Antibody substitutions against an HTH iclR-type domain-containing protein

The target is an HTH iclR-type domain-containing protein: MTACHRNTQLSVQIRQILETVPESALPMTYQQLAEALALEPPRTIQRVALTLEELMREDAEQGRPFIAALVVSRQGEGLPAMGFFDLAVELERFPSDPAQYAEAYLAEFRQAMAQRG

The starting antibody Fv, numbered sequentially along its heavy (H:) and light (L:) chains, is: VH: QVQLVESGGGVVRPGRSLRLSCAASGFPLRYYAMNWVRQAPGKGLEWVAYIKKDGITKYYRDSVKGRFTISRDDSKNTLYLQMNSLRTEDTAVYYCAREAGSFGDEDDSPNYIDVWGLGTTVTVSS VL: DIVMTQSPLSLSVTPGEPASISCRSSQSLSENEEFKYLDWYLQKPGHSPQLLIYLASRRASGVPDRFSGSGSGTEYTLKISRVEAEDVGVYYCMQSLQFPRTFGQGTKLEIK

This is the structural model for those sequences.
């Protein structure tokens, strides 16, 4: 039932974009992803972000690399926003020490890239 | 281990000022938008003020506009509420409240509150 | 401002029995989006509020699965499938769609 797994339209669209864009287009920023989805105000970035949270939980359940690792903050020196790391720690996929986040992220990014193929 | 601890409450007369502090521990404050929420004795929860991660964008409930100022010092991991021209109806427990971390770059939309402080009591009476 | 109205305002439940709390908003919390900007909080006696449910139906970390949320538009419901003694307290809904943020009046849950 589609209603039991709502966000399916946006989550399906986000996966499809991130799985099919050329490797040279990754990582994308949250803004670039919102634009690729043709989202109109209000809340374009927030809607992308909330959907990426759901995708992270789905990926963790299925033992997959986080597809959300392919999306980064334009302000974060090539890293995802803090919510990504908070959730990755909650899901027990990343170490809780922030000094280790960049290294853990790079490994996750490489795995997510490899999974596309 | 994520914790918010408020301080600076007390008993004051109407017209006076108080400054509340909220010490954050277990997480870096700079990544989160923050709120103050209050609860008058025997009453429900009432949102008071919001400050964005940028430290500049702020919103207030109408009844405190011009009297209260929310601010943050991310280098000290501390949120503040300056309360001027206090009135008896400001009597409440004041909670520091953290918004959930964003996966995206900032925008102006509110988000749900995921962490609450312990609260500090402000009593305004003659 | 979005007015949030809870019912009932007080609820007395036998342990092990279900409970249901309603929250109605003066305007849709899901306009033009698939997300439903309604959160639920529990304030246990003598404690600060704690998040139970966000975005109408997502359980916060550490919240037991006997808590569930549902709803859309202007009507939202929090359900507890089997009430336990530690569930005593006041439940608040809050809208996270716009400023000013607004809460319902609260629903006090007691054990018979």
């Amino acid at each position: 039932m589609t209603a039991c797994h709502r966000n399916t339209q946006l989550s399906v669209q986000i996966r499809q974009i991130l799985e099919t864009v050329p490797e040279s287009a990754l990582p994308m920023t949250y803004q670039q992803l919102a634009e690729a989805l043709a989202l109109e105000p209000p809340r374009t970035i927030q809607r992308v972000a909330l959907t990426l949270e759901e995708l992270m939980r789905e990926d963790a359940e299925q033992g997959r690399p986080f597809i959300a690792a392919l999306v980064v903050s334009r302000q974060g020196e090539g890293l995802p926003a803090m919510g990504f790391f908070d959730l990755a720690v909650e899901l027990e996929r990343f170490p809780s020490d922030p000094a280790q986040y960049a290294e853990a992220y790079l490994a996750e990014f490489r795995q997510a890239m490899a999974q596309r193929g | 281990q994520v914790q918010l601890v408020e301080s600076g409450g007390g008993v004051v007369r109407p017209g006076r000022s108080l400054r509340l502090s909220c010490a954050a521990s277990g997480f870096p404050l700079r990544y989160y938008a923050m709120n103050w929420v209050r609860q008058a004795p025997g009453k429900g929860l009432e949102w008071v003020a919001y400050i964005k991660k940028d430290g500049i964008t702020k919103y207030y409930r109408d009844s405190v506009k011009g009297r209260f100022t929310i601010s943050r010092d991310d280098s000290k991991n501390t949120l503040y509420l300056q309360m001027n021209s206090l009135r008896t109806e400001d009597t409440a427990v004041y909670y520091c409240a953290r918004e959930a971390g964003s996966f995206g770059d900032e925008d102006d939309s509110p988000n749900y509150i995921d962490v609450w402080g312990l609260g500090t009591t402000v009593t305004v009476s003659s | 401002d979005i007015v949030m109205t809870q019912s009932p305002l007080s609820l007395s439940v036998t342990p092990g029995e279900p409970a249901s709390i309603s929250c109605r908003s003066s305007q849709s919390l899901s306009e033009n989006e698939e997300f439903k900007y309604l959160d639920w909080y529990l304030q246990k006696p003598g404690h600060s509020p704690q998040l139970l449910i966000y975005l109408a139906s997502r359980r916060a970390s550490g919240v037991p699965d006997r808590f569930s949320g549902s709803g859309s538009g202007t009507e939202y419901t929090l359900k507890i499938s089997r009430v336990e003694a530690e569930d005593v307290g006041v439940y608040y809904c809050m809208q996270s769609l716009q400023f000013p943020r607004t809460f319902g009046q609260g629903t006090k849950l007691e054990i018979k």

Every structure and binding outcome here comes from prediction, and none from measurement.

What happens when H:S109A removes a hydroxyl from CDR-H3?

Result: Predicted binding is about the same, so the starting design remains the parent, the best design so far, on which each step builds. Serine lies against target R43 and hydrogen-bonds to it. Alanine keeps only the packing, which suggests that this bond contributes little here.

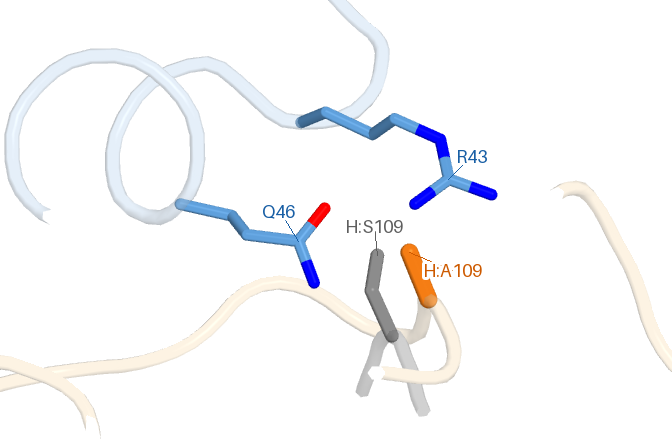
H:S109A beside target R43 and Q46, with the old side chain gray, the new one orange and target residues blue. Throughout, dashed lines are the polar contacts of just the one model drawn; the description keeps to bonds found in a majority of the models.

And if L:Y54F takes the hydroxyl from a framework tyrosine?

Result: The variant is predicted to bind worse and is set aside. Tyrosine rests on target E53 and hydrogen-bonds to both E53 and R57. Phenylalanine cannot make those bonds, a plausible cause, although its own placement is uncertain.

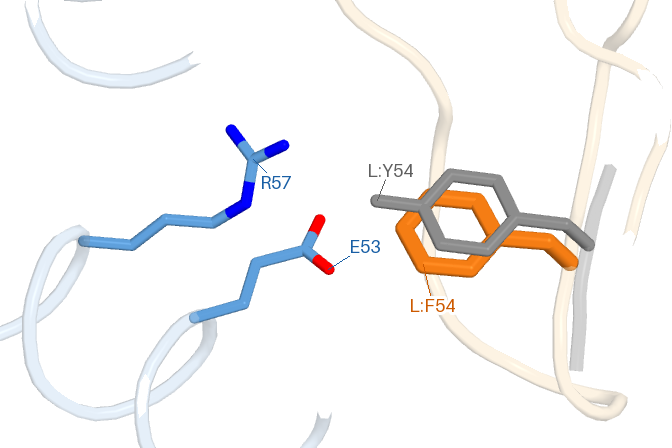
L:Y54F with target E53 and R57.

What if two phenylalanines become leucines, through H:F103L in CDR-H3 and L:F35L in CDR-L1?

Result: Predicted affinity is higher, and this variant becomes the parent. H:L103 keeps the backbone hydrogen bond to target Y30 and the packing on A49, E53, G83 and F84. It gives up the ring's packing on Y30, M56 and L87 but reaches L52. L:L35 stays on target R47 and trades L50 for R43 and Q46.

Nearby, L:Y37 shifts from target R43 to Q46, gaining a hydrogen bond, while L:R58 loses its salt bridge to E53 and L:L97 its backbone bond to R43. The smaller, still hydrophobic leucines may fit the helical surface better, but neither can be credited alone.

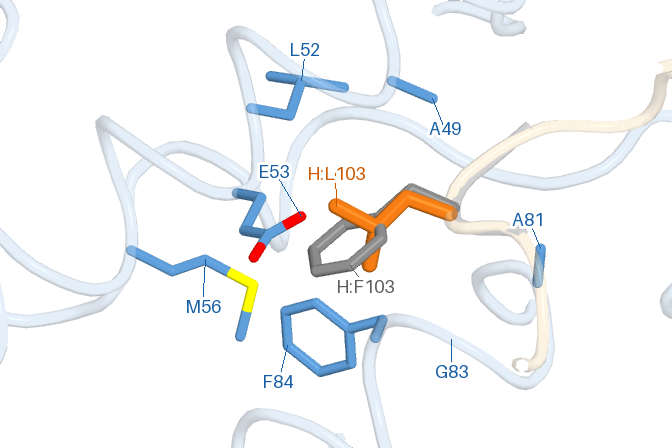
H:F103L among target A49, L52, E53, M56, G83 and F84.

How does CDR-H3 respond to the larger side chains of H:L103Y and H:S109Q?

Result: Predicted binding is far weaker, and the parent stays. Its leucine occupies a largely nonpolar target patch around A49, L52 and F84, while its serine grazes R43 and Q46. Neither replacement can be placed reliably, so crowding at either site is only a possibility.

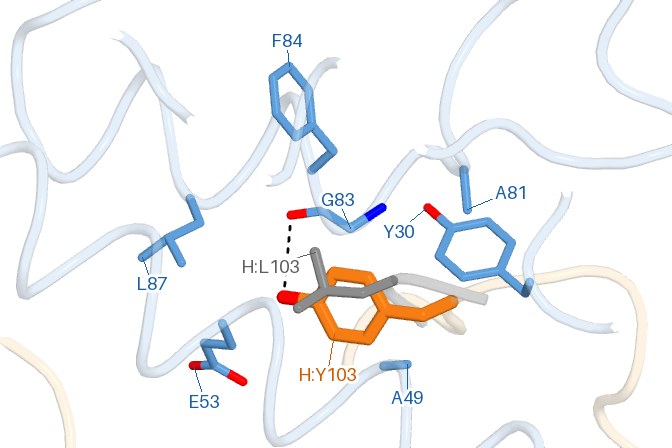
H:L103Y among target Y30, A49, E53, F84 and L87.

What comes of H:E106D, which shortens a CDR-H3 acid by one carbon?

Result: The design is predicted to bind better and becomes the parent. Glutamate packs against target I45 and hydrogen-bonds to the Q46 backbone, whereas aspartate shows only the I45 contact in this model. The contacts do not explain the gain, though a shorter side chain may cost less to hold still.

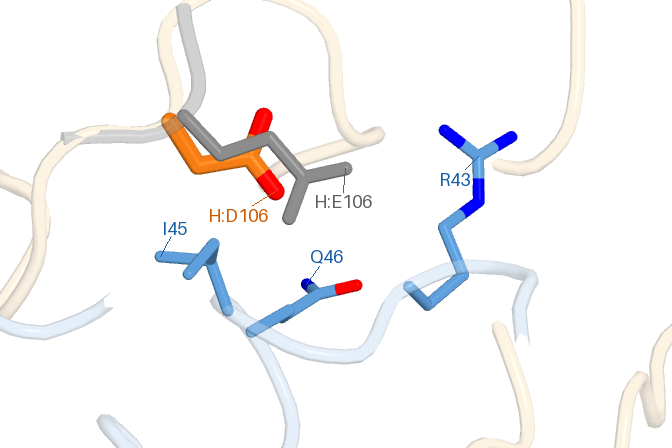
H:E106D near target R43, I45 and Q46.

Suppose H:S109N puts an amide in place of the serine hydroxyl?

Result: Predicted affinity is lower, so serine stays. In this parent it lies against target Q46, while asparagine instead hydrogen-bonds to R43. Since alanine is tolerated in the starting design, small size may matter more here than a hydrogen bond.

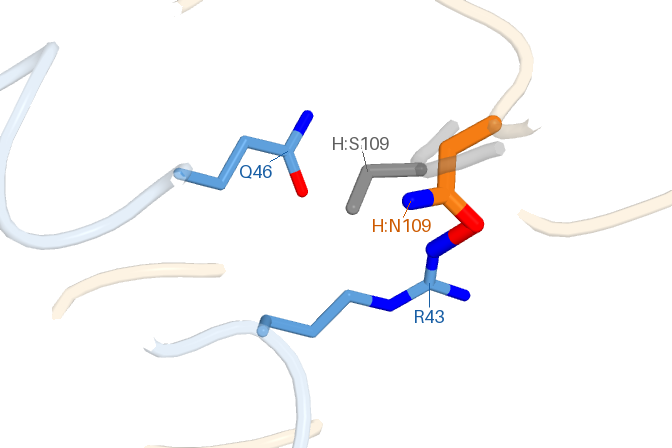
H:S109N beside target R43 and Q46.

What does reversing a CDR-L1 charge with L:E34K do?

Result: The variant is predicted to bind far worse and is dropped. Glutamate forms a salt bridge with target R47. Lysine's position is uncertain, but a positive charge near that arginine would probably turn attraction into repulsion.

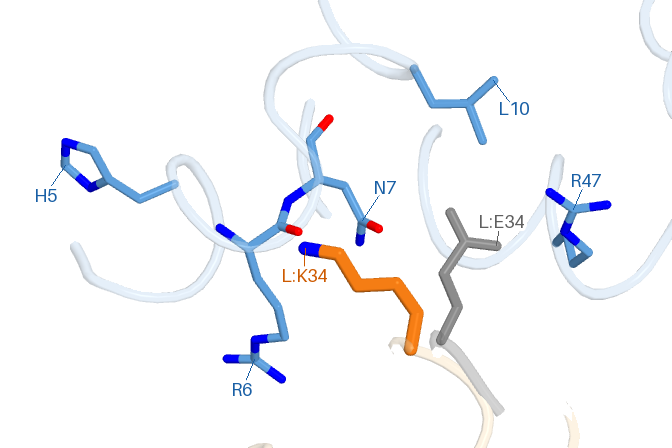
L:E34K laid onto the parent's pose, near target R6, N7 and R47.

How about H:G104Y, which gives a CDR-H3 glycine an aromatic side chain?

Result: Predicted binding is much weaker, and glycine is kept. It only brushes target Y30, I45, A49 and A81, and no dependable pose emerges for tyrosine. The ring may lack room, or the loop may need a backbone shape that glycine adopts more easily.

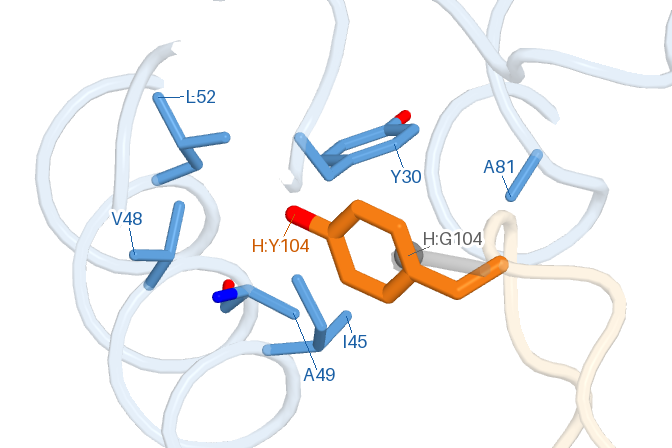
H:G104Y laid onto the parent's pose, among target Y30, I45, A49 and A81.

What follows when L:R58Y exchanges a CDR-L2 charge for a ring?

Result: Predicted affinity is essentially unchanged, and the parent stays. Arginine lies on target L50 and forms a salt bridge with E54. Tyrosine hydrogen-bonds to E54 and packs against R6, L50 and E54. Elsewhere, the H:G101 backbone gains a bond to target D86 and some new packing appears, but the bonds from H:P110 to Q46 and L:Y54 to E53 disappear. The gains and losses may cancel.

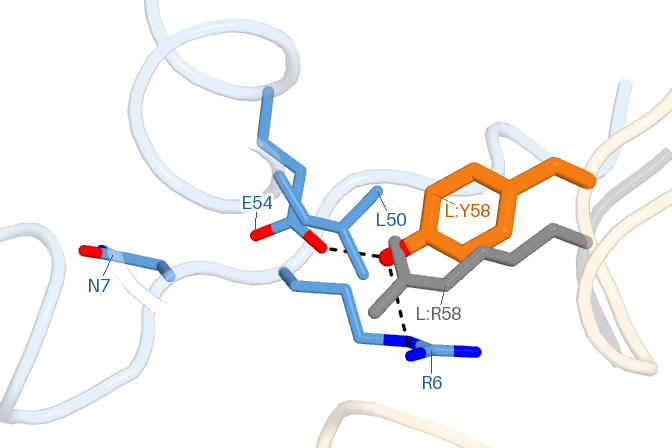
L:R58Y with target R6, N7, L50 and E54.

What if H:P110D in CDR-H3 is paired with L:S57Y in CDR-L2?

Result: The pair is predicted to bind much worse, and neither is kept. Proline rests on target R43 and bonds to Q46 through its backbone. Aspartate scarcely reaches Q46, although L:Y37 picks up packing on R43. Neither L:S57 nor L:Y57 makes steady target contact, so the lost proline contacts are the likelier cause, but this step cannot separate the two substitutions.

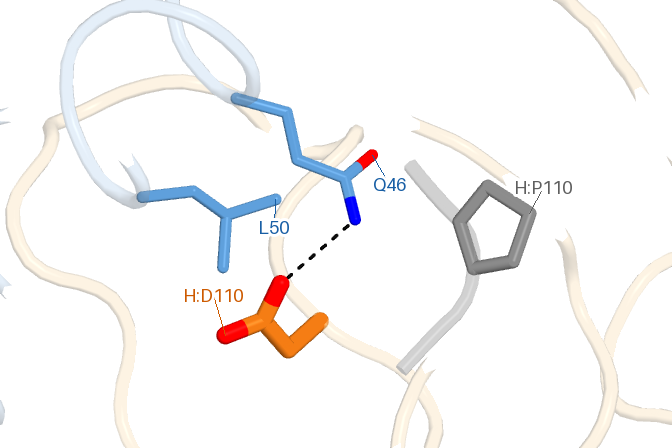
H:P110D near target Q46 and L50, with the parent laid onto the variant's pose.

What is the effect of adding a methyl group to CDR-H3 with H:G101A?

Result: Predicted binding is far stronger, making this the parent. Glycine only skims target G83 and D86, whereas alanine packs against M82. The methyl probably supplies a hydrophobic contact with the methionine, and it may also steady the loop.

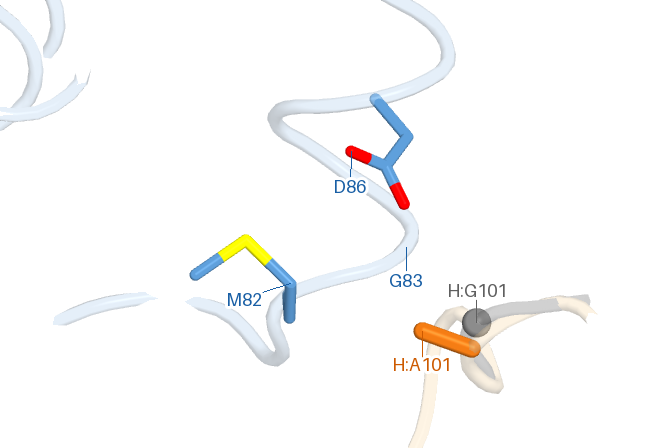
H:G101A beside target M82, G83 and D86.

How does the design fare with H:P110S alone?

Result: It is predicted to bind worse, so proline stays. The backbone hydrogen bond to target Q46 disappears, and serine makes only glancing contact with R43 and Q46, while L:Y37 again gains packing on R43. Both replacements of H:P110 lose that bond, suggesting that the rigid ring positions the backbone for it.

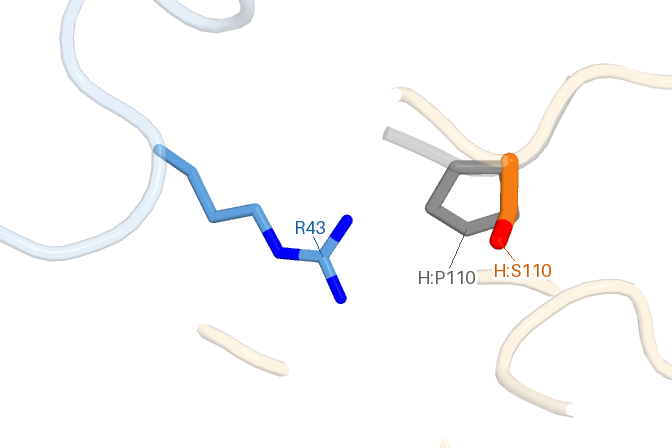
H:P110S next to target R43.

What happens when H:Y32R in CDR-H1 accompanies H:L103V?

Result: Predicted affinity is far lower, and the pair is discarded. H:Y32 packs on target M82 and D86 and hydrogen-bonds to D86, while arginine offers only a salt bridge to D86. Valine retains the backbone bond to target Y30 and the packing on E53 and G83, but loses A49 and F84. H:D106 gains a contact with Q46. Reduced packing at either substituted site could account for the decline.

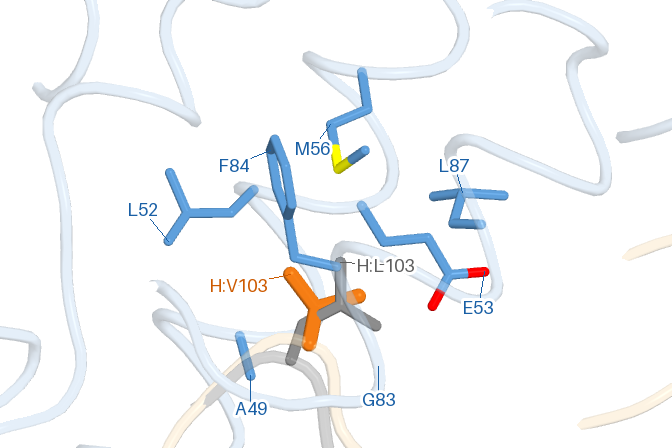
H:L103V among target A49, L52, E53, G83 and F84.

And if H:D106S swaps the acid for a small neutral residue?

Result: Predicted binding is much weaker, so aspartate remains. In the current parent it both touches target I45 and hydrogen-bonds to the Q46 backbone. Serine keeps only I45, and H:S109 loses its bond to R43. Taken with the glutamate comparison, this suggests that a short carboxylate suits the site.

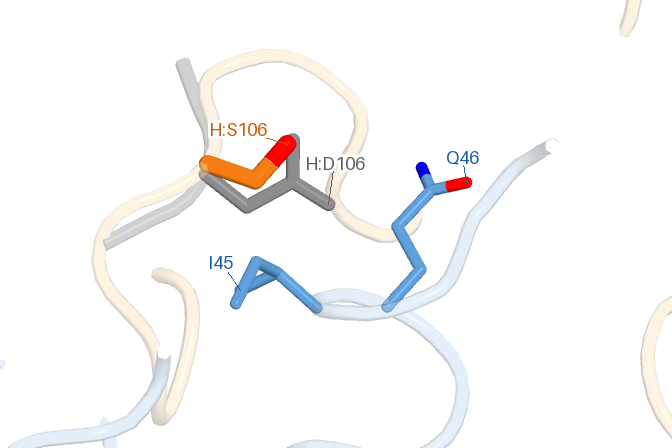
H:D106S with target I45 and Q46.

What does L:Y37L, replacing a CDR-L1 ring with an aliphatic side chain, bring?

Result: The variant is predicted to bind worse and is not carried forward. Tyrosine hydrogen-bonds to target R43 and Q46 and lies against Q46, while leucine hardly meets either. H:P110 also loses its bond to Q46. L:R58 gains a bond to the target L50 backbone and a salt bridge with E53, apparently too little to compensate.

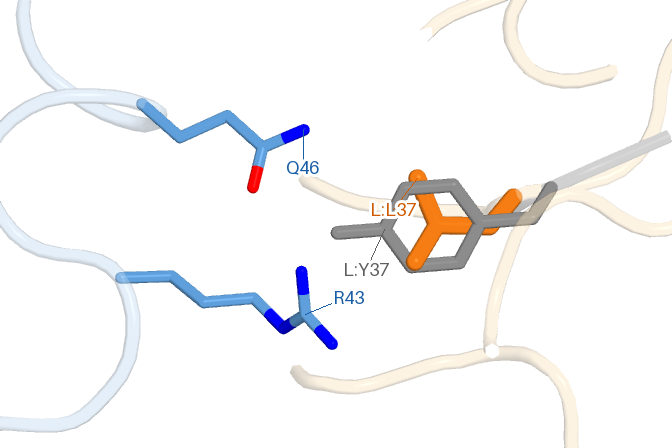
L:Y37L beside target R43 and Q46.

Suppose H:D105M makes a charged CDR-H3 position hydrophobic?

Result: Predicted affinity is much lower, and the parent stays. Aspartate packs against target Y30 and S73 and hydrogen-bonds to S73 and the R74 backbone. Methionine retains only the S73 packing. The packing of H:Y32 on target D86 and of H:D106 on I45 goes too, as does the bond from H:P110 to Q46. The acid probably anchors CDR-H3 to this target loop.

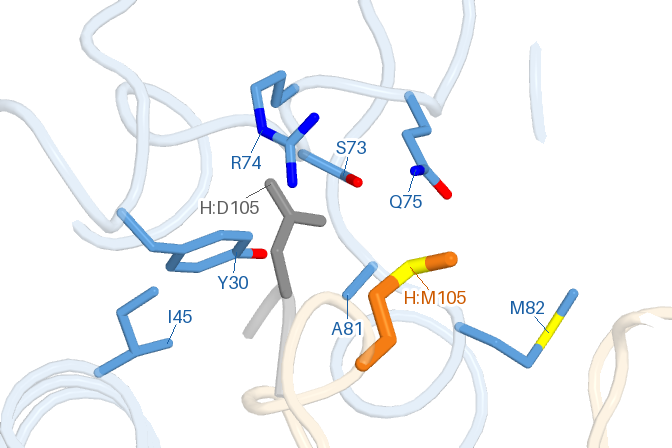
H:D105M near target Y30, S73, R74 and Q75.

What comes of combining H:S109V and H:Y112Q in CDR-H3?

Result: Predicted binding is weaker, and neither is adopted. In this parent, serine hydrogen-bonds to target R43 and Q46. Valine preserves the packing on both without the bonds, and H:P110 loses its bond to Q46. Neither H:Y112 nor H:Q112 contacts the target steadily, but that substitution could affect loop shape, so the cause remains open.

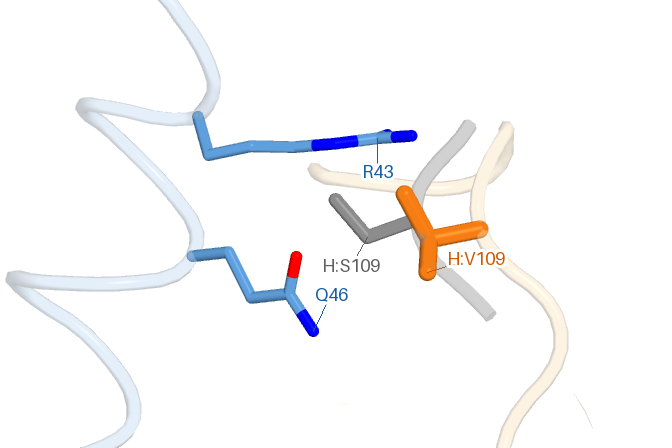
H:S109V with target R43 and Q46.

The best design of the series carries H:G101A, H:F103L, H:E106D and L:F35L. Its interface is confidently modelled, and it is predicted to bind far better than the starting design. Its sequence is: VH: QVQLVESGGGVVRPGRSLRLSCAASGFPLRYYAMNWVRQAPGKGLEWVAYIKKDGITKYYRDSVKGRFTISRDDSKNTLYLQMNSLRTEDTAVYYCAREAASLGDDDDSPNYIDVWGLGTTVTVSS VL: DIVMTQSPLSLSVTPGEPASISCRSSQSLSENEELKYLDWYLQKPGHSPQLLIYLASRRASGVPDRFSGSGSGTEYTLKISRVEAEDVGVYYCMQSLQFPRTFGQGTKLEIK

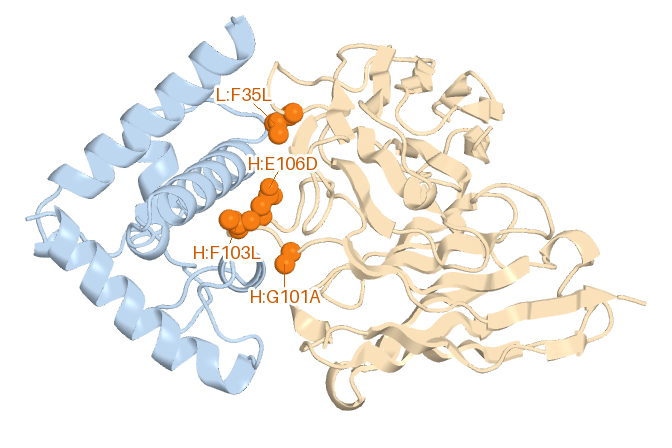
The whole final complex, with the target pale blue, the binder pale orange and the side chains that differ from the start as orange spheres.

So what does this target want from a binder? The predictions favor a closely fitted CDR-H3, with H:A101 joining the CDR-H1 tyrosines H:Y31 and H:Y32 on target M82, and H:L103 lying against A49, E53, G83 and F84, though that leucine's benefit is seen only together with L:L35. They favor short acids, H:D105 at target S73 and R74 and H:D106 at I45 and Q46, along with H:G104, H:P110 and a small residue such as H:S109. On the light chain they favor tyrosines that can hydrogen-bond, L:Y37 to target R43 and Q46 and L:Y54 to E53 and R57, while either L:R58 or L:Y58 serves against E54.

The predictions argue against bulk in place of H:G104 or H:S109, a positive charge in place of L:E34 near target R47, and removal of the carboxylates and tyrosine hydroxyls that bond to the target.